Reading a minibinder interface on a DUF4365 protein, change by change

The target is a DUF4365 domain-containing protein from Alphaproteobacteria, and the sequence used here may be a single domain of it. The site consists mainly of strands and loops, with exposed backbone, a few nonpolar side chains and several arginines and lysines.

Target sequence: METRPTFPGPSSGQLGTAAEILVACQLMIASGGRLSSYVPLVDADGIDVMIHDKVTHRAIGLQIKSWTFQGAARPQTVQFDIRTSTWRDDPALYLLAVAIDGENARLESAWLLPSGDVHTVARQGRQKMSLAPNHRATSKDRYSAFRMHHMAEVAEALIAAFEA

Starting minibinder, 83 residues: GSTTVIVTLEGTDNEKDVRVTADMTNDVEAEYDIEAIERGDDSIIFEVDIEAYPDNEKEGTVTVTLEAENGSTTTVTADVVAN

Backbone model:
């Protein structure tokens, strides 16, 4: 009887790409098709997914940072790092940080920040900015104003920004 | 007040591969900052700063965990008081 070879699990690159594609797909579905997602062919300008609104004809870029839980453990905070040298304050750029249940490929928590607000809440290190939100739904940390519980909330927030 | 602790994480020579999480008792709200201050062949020495949020109303402990890709960990624990 042959046994299937075992693998050590997805790489960090595979998990990051999976998160980007999950977000891209879920925003189209959650917006009822109003938003279209575009994935750049090259990794340039710090944009992982472009979102276009069919009603206003405006677009924004998302930089996506992900943390994927590969088991049952759920620490209260997880850290997301942003390289200071490549981040820019651009009204058409948003940070979307996502915490993902890796076993079910499902969003658990997200934080959506306009690029200008990242500097107001992130902790500034020497070479990076970092965000360490508490991903529990009841947290009142300084990131809670940007907290999203479902992709539908993210879609609505982007639509509101497009219509502003 | 803040707490500063120096710790060593084995199993990596690249801080970009280090994952950072924290747990807190009694739902305290705190932040932490982590800086690599020395790199060896298969280890990194970090300076970890832990500080309660200015509007934190509770006291308890914060435990920050640093994890290398190979699963090695180190932890820092600090007490936090109400502001």
């Amino acid at each position: 009887m042959e046994t299937r070879p075992t693998f050590p699990g997805p790489s960090s690159g595979q998990l990051g790409t999976a998160a980007e594609i999950l977000v891209a797909c879920q925003l189209m579905i959650a917006s009822g098709g109003r938003l279209s997602s575009y994935v750049p062919l090259v990794d340039a300008d710090g944009i992982d997914v472009m979102i276009h609104d069919k009603v206003t004809h405006r677009a924004i870029g998302l930089q996506i940072k992900s943390w994927t839980f590969q088991g049952a453990a759920r620490p209260q905070t997880v850290q997301f790092d942003i390289r200071t040298s490549t981040w820019r304050d651009d009204p058409a750029l948003y940070l979307l940080a996502v915490a993902i249940d890796g076993e079910n490929a499902r969003l658990e928590s997200a934080w959506l920040l306009p690029s200008g607000d990242v500097h107001t809440v992130a902790r500034q290190g020497r070479q990076k900015m970092s965000l360490a939100p508490n991903h529990r739904a009841t947290s009142k940390d300084r990131y809670s104003a940007f907290r999203m519980h479902h992709m539908a909330e993210v879609a609505e927030a982007l639509i509101a920004a497009f219509e502003a | 007040g803040s707490t500063t602790v120096i710790v060593t994480l084995e199993g990596t020579d690249n801080e970009k591969d280090v994952r950072v999480t924290a747990d807190m008792t009694n739902d305290v709200e705190a932040e932490y900052d982590i800086e690599a201050i020395e790199r060896g062949d298969d280890s990194i020495i970090f300076e970890v700063d832990i500080e309660a949020y200015p509007d934190n109303e509770k006291e308890g402990t914060v435990t920050v965990t640093l994890e290398a890709e190979n699963g090695s960990t180190t932890t820092v624990t600090a007490d936090v008081v109400a502001n």

Every structure and outcome here is computed, and none is measured in the lab. Each step alters the parent, meaning the best design so far, and is compared with it. All changes are in the binder.

Q: Is p.Thr21Ser predicted to be harmful or helpful to the complex?

A: Helpful, by a large margin. In the binder's second strand, serine rests against target Trp67, Pro75 and Val78, just as threonine does. Elsewhere, binder Glu69 gains a hydrogen bond to the backbone of target Ser12, while binder Glu29 and Asp33 lose polar contacts. Dropping a methyl group may let the strand settle differently, but the contacts do not explain so large a gain. Ser21 is carried forward.

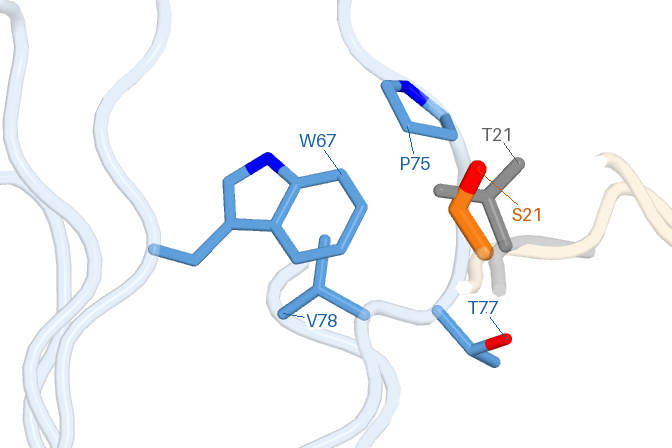
The p.Thr21Ser change, with the old side chain in gray, the new one in orange, and target Trp67, Pro75, Thr77 and Val78 in blue. These views use one predicted model apiece and draw its polar contacts as dashes; the description keeps to bonds found in a majority of the models.

Q: How would you describe the impact of p.Ala22Gly on predicted binding?

A: Negligible, most likely. This second-strand residue hydrogen bonds to target Gln76 and Thr77 through its backbone, and glycine does the same. The alanine methyl seems to add little. The parent keeps Ala22.

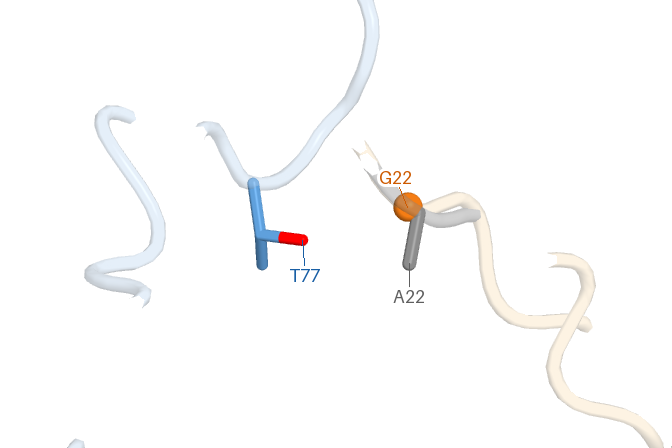
The p.Ala22Gly change beside target Thr77.

Q: Up, down, or flat: modelled binding after p.Tyr32Ser?

A: Flat. In the binder's third strand, Tyr32 hydrogen bonds to target Thr77 and lies against Gln79 and Ala132, whereas serine hardly reaches the target. A salt bridge appears between binder Glu35 and target Arg126, which may offset the loss. Tyr32 stays.

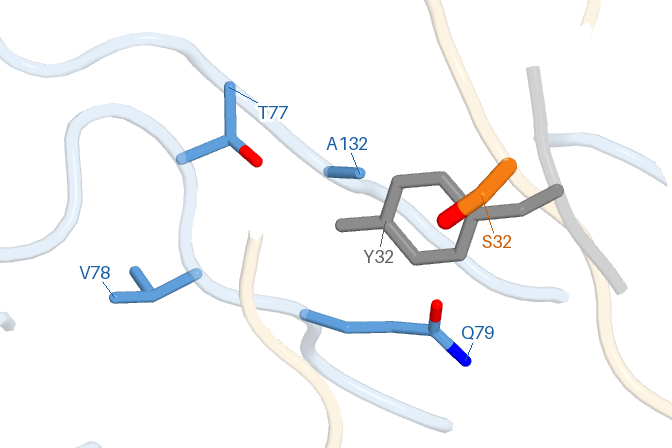
The p.Tyr32Ser change with target Thr77, Val78, Gln79 and Ala132.

Q: Is the p.Ile34Ala variant expected to bind the target worse?

A: No, better. This third-strand position keeps its backbone hydrogen bond to target Lys128 and adds another to Gln79. Its binder neighbours gain hydrogen bonds too, Tyr32 to the backbone of target Thr77 and Asp33 to target Gln79. A smaller side chain plausibly lets the strand draw closer. Ala34 joins Ser21 in the parent.

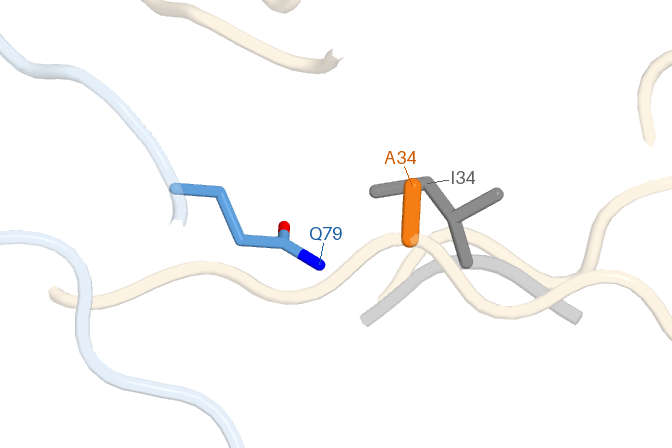
The p.Ile34Ala change beside target Gln79.

Q: Is p.Ala22Gln/p.Met24Tyr harmful or helpful to the modelled complex?

A: Harmful. In the second strand, Tyr24 adds contact with target Gln76 and a hydrogen bond to Asn134, but Gln22 loses part of the backbone bonding to target Thr77. Binder Ala34 also loses its bond to target Gln79. Added bulk may disturb the fit, though neither change is tested alone. Both are dropped.

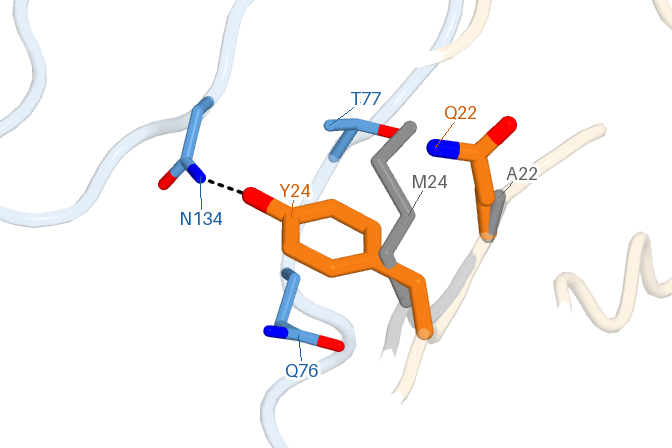
The p.Ala22Gln/p.Met24Tyr changes with target Gln76, Thr77 and Asn134.

Q: What is the predicted impact of p.Glu47Lys/p.Asp49Asn on binding?

A: Negative, most likely. Both sit in the binder's fourth strand. Glu47 forms a salt bridge with target Arg126, while lysine finds no lasting partner. Position 49 only grazes target Arg123 in either form, so the charge reversal is the likelier cause, although the pair cannot prove it. The parent stands.

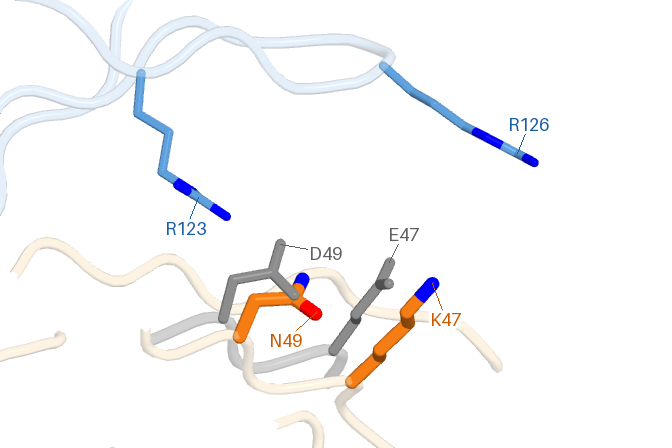
The p.Glu47Lys/p.Asp49Asn changes with target Arg123 and Arg126.

Q: Up, down, or flat: computed binding after p.Asp33Ser/p.Glu51Asp?

A: Down. Binder Asp33, in the third strand, hydrogen bonds to target Gln79 and Ser130 and pairs with the charge of Lys128. Serine keeps none of these bonds. In the fourth strand, shortening Glu51 costs its salt bridge to target Arg123, probably for lack of reach. Either loss could matter, and neither change is kept.

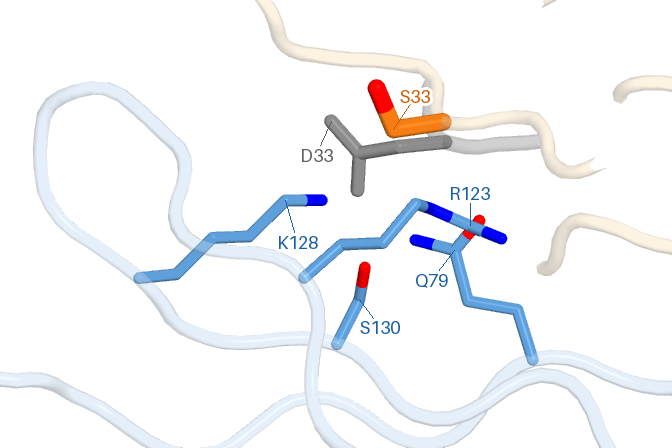
The p.Asp33Ser change with target Gln79, Arg123, Lys128 and Ser130.

Q: Is the p.Asp33Trp variant predicted to bind worse?

A: Yes, far worse. Tryptophan lies against target Arg123 and Ser130 but gives up the aspartate's hydrogen bonds and salt bridge. It also removes a negative charge close to target Asp81, yet that relief apparently cannot pay for a bulky ring among polar partners. Asp33 stays.

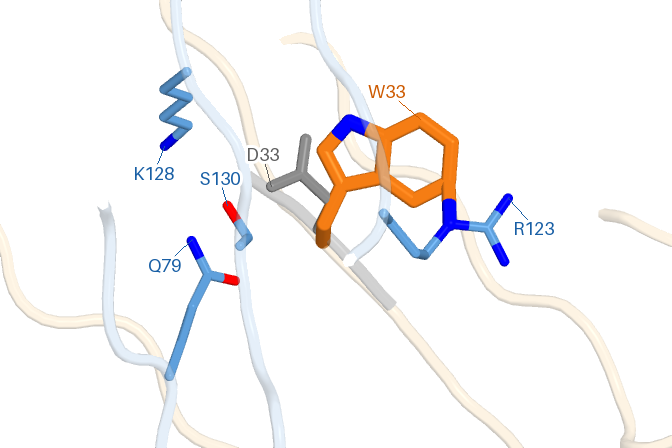
The p.Asp33Trp change with target Gln79, Arg123, Lys128 and Ser130.

Q: Does p.Ala22His harm or help the predicted complex?

A: It harms it. Histidine keeps the backbone pairing, hydrogen bonds to target Thr77 and presses against Thr77, Val78 and Gln79. Meanwhile, binder Tyr32 loses its own hydrogen bonds to target Thr77. The larger residue may crowd an occupied space, so new contacts at one position need not improve the whole. The parent is unchanged.

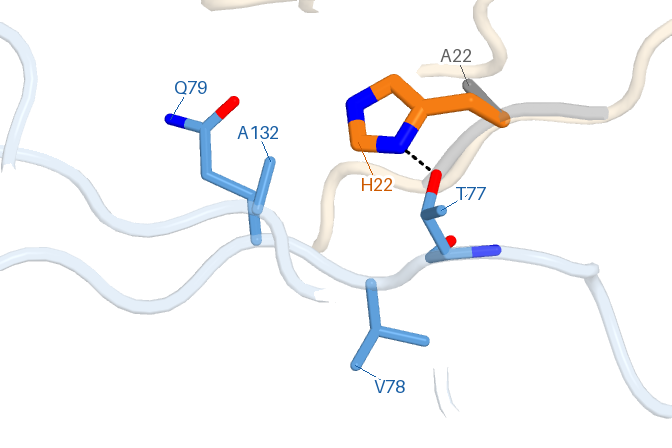
The p.Ala22His change with target Thr77, Val78, Gln79 and Ala132.

Q: How would you describe the effect of p.Glu51His on modelled binding?

A: Negative, most likely. The salt bridge from binder Glu51 to target Arg123 becomes a hydrogen bond. Histidine is usually uncharged, which suggests that reaching this arginine is not enough without an opposite charge. Glu51 stays.

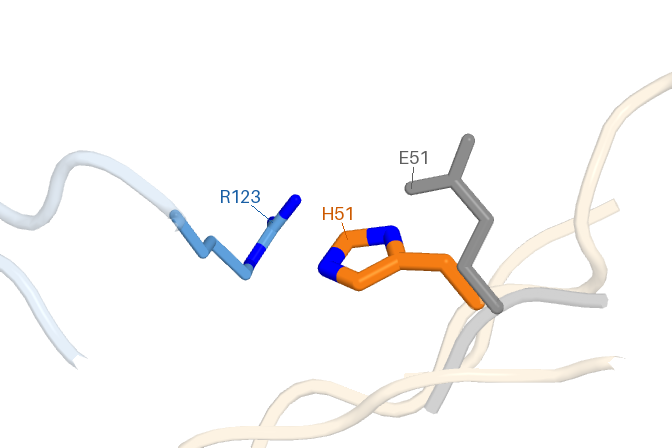
The p.Glu51His change beside target Arg123.

Q: Up, down, or flat: predicted binding after p.Ala22Leu/p.Glu69Lys?

A: Down, sharply. In the parent, Ala22 pairs with the backbone of target Gln76 and Thr77, and the binder's loop residue Glu69 hydrogen bonds to target Ser12. The variant cannot be placed reliably on the target, so there are no new contacts to read. Crowding at position 22 would fit the earlier steps, but the charge reversal could also contribute. Both changes are discarded.

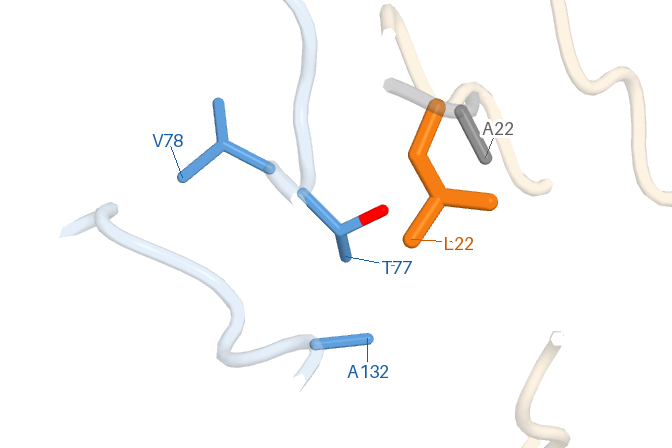
The p.Ala22Leu change, with the variant laid onto the parent's pose, near target Thr77, Val78 and Ala132.

Q: Should we expect the p.Asp33Pro variant to bind worse?

A: Yes, worse. Proline still touches target Arg123 but loses the polar links to Gln79, Lys128 and Ser130. Binder Ala34 and Glu35 also lose hydrogen bonds, to target Gln79 and Gln127 respectively. Proline restricts the backbone and suits strands poorly, which may explain why the damage spreads. It is not kept.

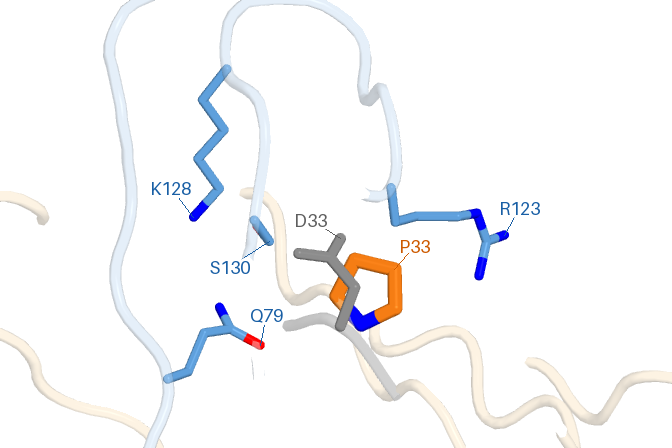
The p.Asp33Pro change with target Gln79, Arg123, Lys128 and Ser130.

Q: Is p.Glu47Arg harmful or helpful to the computed complex?

A: Harmful. The salt bridge to target Arg126 disappears, and the new arginine makes no stable contact. This echoes the lysine variant, now without a second change, and supports a preference for an acid here. Glu47 stays.

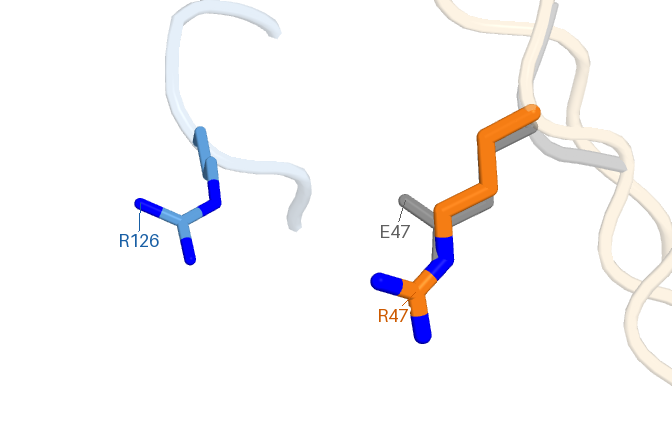
The p.Glu47Arg change beside target Arg126.

Q: What impact is p.Glu31Asp/p.Glu59Asp expected to have on binding?

A: Positive, most likely. In the third strand, Asp31 keeps the glutamate's contact and hydrogen bond with target Tyr143 and adds salt bridges to Arg123 and Arg142. Nearby, binder Glu29 gains a hydrogen bond to the backbone of target Lys140. Loop position 59 has no persistent target contact before or after, so a better fit of the shorter acid at 31 is the natural inference, though it is not isolated. Both changes enter the parent.

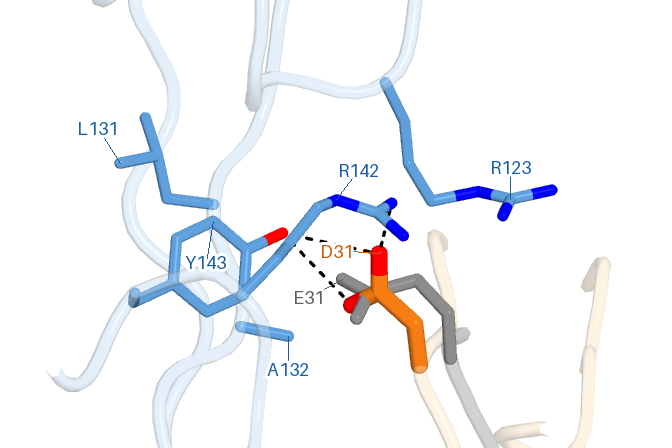
The p.Glu31Asp change with target Arg123, Leu131, Ala132, Arg142 and Tyr143.

Q: Up, down, or flat: modelled binding after p.Tyr32Phe/p.Tyr53Phe?

A: Down. Each ring loses its hydroxyl. Phe32 still rests on target Thr77 and Ala132 but no longer hydrogen bonds to Thr77. In a binder loop, Phe53 stays against target Asp141 but loses its contact and hydrogen bond with Arg142. Since serine at 32 is tolerated in an earlier parent, position 53 may matter more, but this step cannot separate them. Both tyrosines stay.

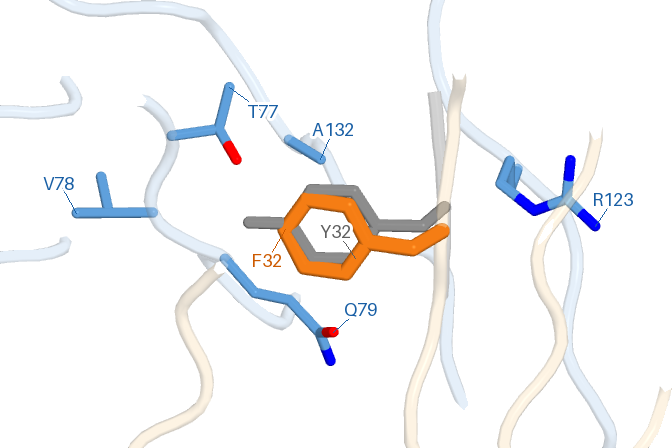
The p.Tyr32Phe change with target Thr77, Val78, Gln79, Arg123 and Ala132.

Q: Is the p.Asp23Ser/p.Tyr53Ala variant predicted to bind worse?

A: Yes, much worse. In the second strand, Ser23 lacks the aspartate's hydrogen bond to the backbone of target Gln76. Ala53 no longer reaches target Asp141 or Arg142, and binder Glu29 lets go of target Ser139 and Lys140. A looser hold on that target loop is a plausible cause, though position 23 may share the blame. The parent stands.

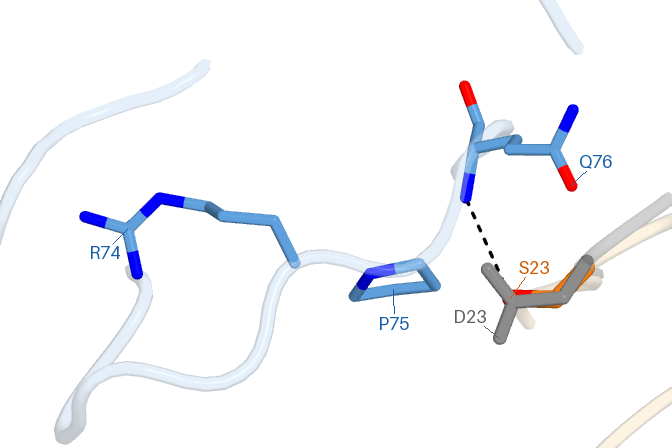
The p.Asp23Ser change with target Arg74, Pro75 and Gln76.

Q: Is p.Met24Glu harmful or helpful to the predicted complex?

A: Neither; roughly neutral. Glutamate loses the methionine's contact with target Thr77 but preserves the backbone hydrogen bond to Gln76, which may be this position's main contribution. Met24 stays.

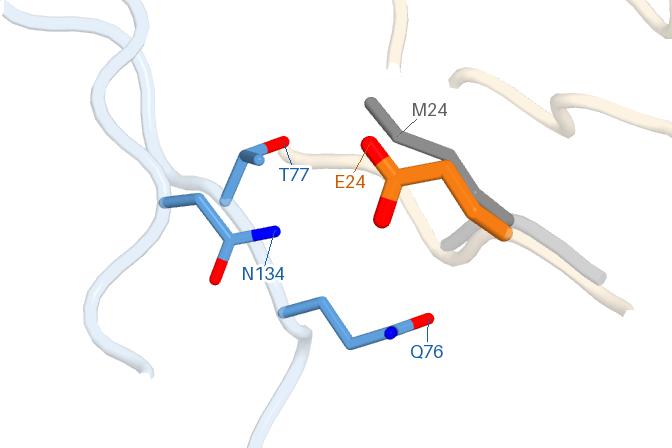
The p.Met24Glu change with target Gln76, Thr77 and Asn134.

Q: How would you describe the impact of p.Asp31Lys on computed binding?

A: Strongly negative, most likely. The salt bridges to target Arg123 and Arg142 vanish, along with the hydrogen bond to Tyr143, and a positive charge now sits near Arg123. Binder Asp49 picks up a salt bridge to that arginine, apparently too little to make up for turning attraction into repulsion. Asp31 stays.

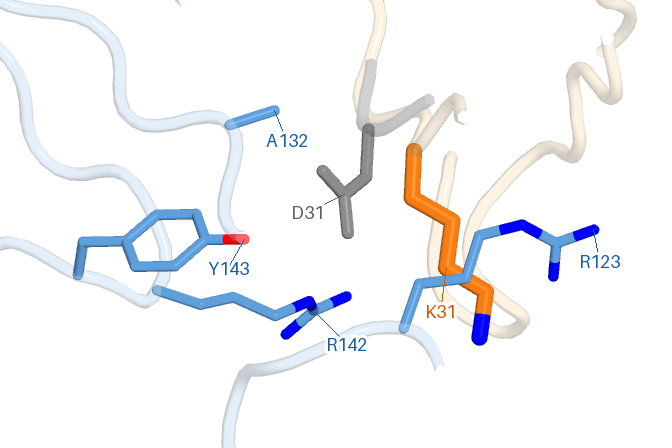
The p.Asp31Lys change with target Arg123, Ala132, Arg142 and Tyr143.

The best design in the series is p.Thr21Ser/p.Glu31Asp/p.Ile34Ala/p.Glu59Asp. It ranks far above the start in predicted binding, and its interface is modelled with confidence.

Final sequence: GSTTVIVTLEGTDNEKDVRVSADMTNDVEADYDAEAIERGDDSIIFEVDIEAYPDNEKDGTVTVTLEAENGSTTTVTADVVAN

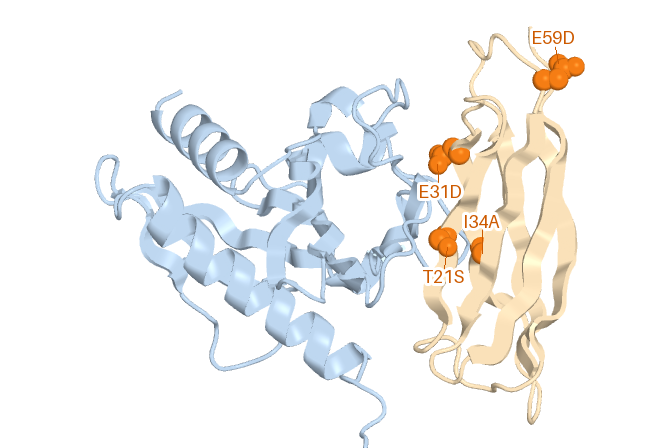
The whole final complex, with the target in pale blue, the binder in pale orange and the side chains that differ from the start as orange spheres.

The predictions favor a binder that meets this target's exposed backbone closely. Binder residues 20 and 22 pair with the target strand from Gln76 to Gln79, and the backbones of residues 24 and 34 add hydrogen bonds. Small side chains suit this arrangement: serine at 21, alanine or glycine at 22, and alanine at 34. Position 24 accepts either methionine or glutamate.

They also favor acids facing the target's basic residues: binder Asp31 toward Arg123 and Arg142, Asp33 toward Lys128, Glu47 toward Arg126 and Glu51 toward Arg123. Paired changes hint that length matters too, with the shorter acid at 31 and the longer at 51, and that binder Tyr53 is worth keeping against target Asp141 and Arg142. What the predictions advise against is bulk at binder position 22, tryptophan or proline at 33, histidine at 51, and a positive charge at 31 or 47.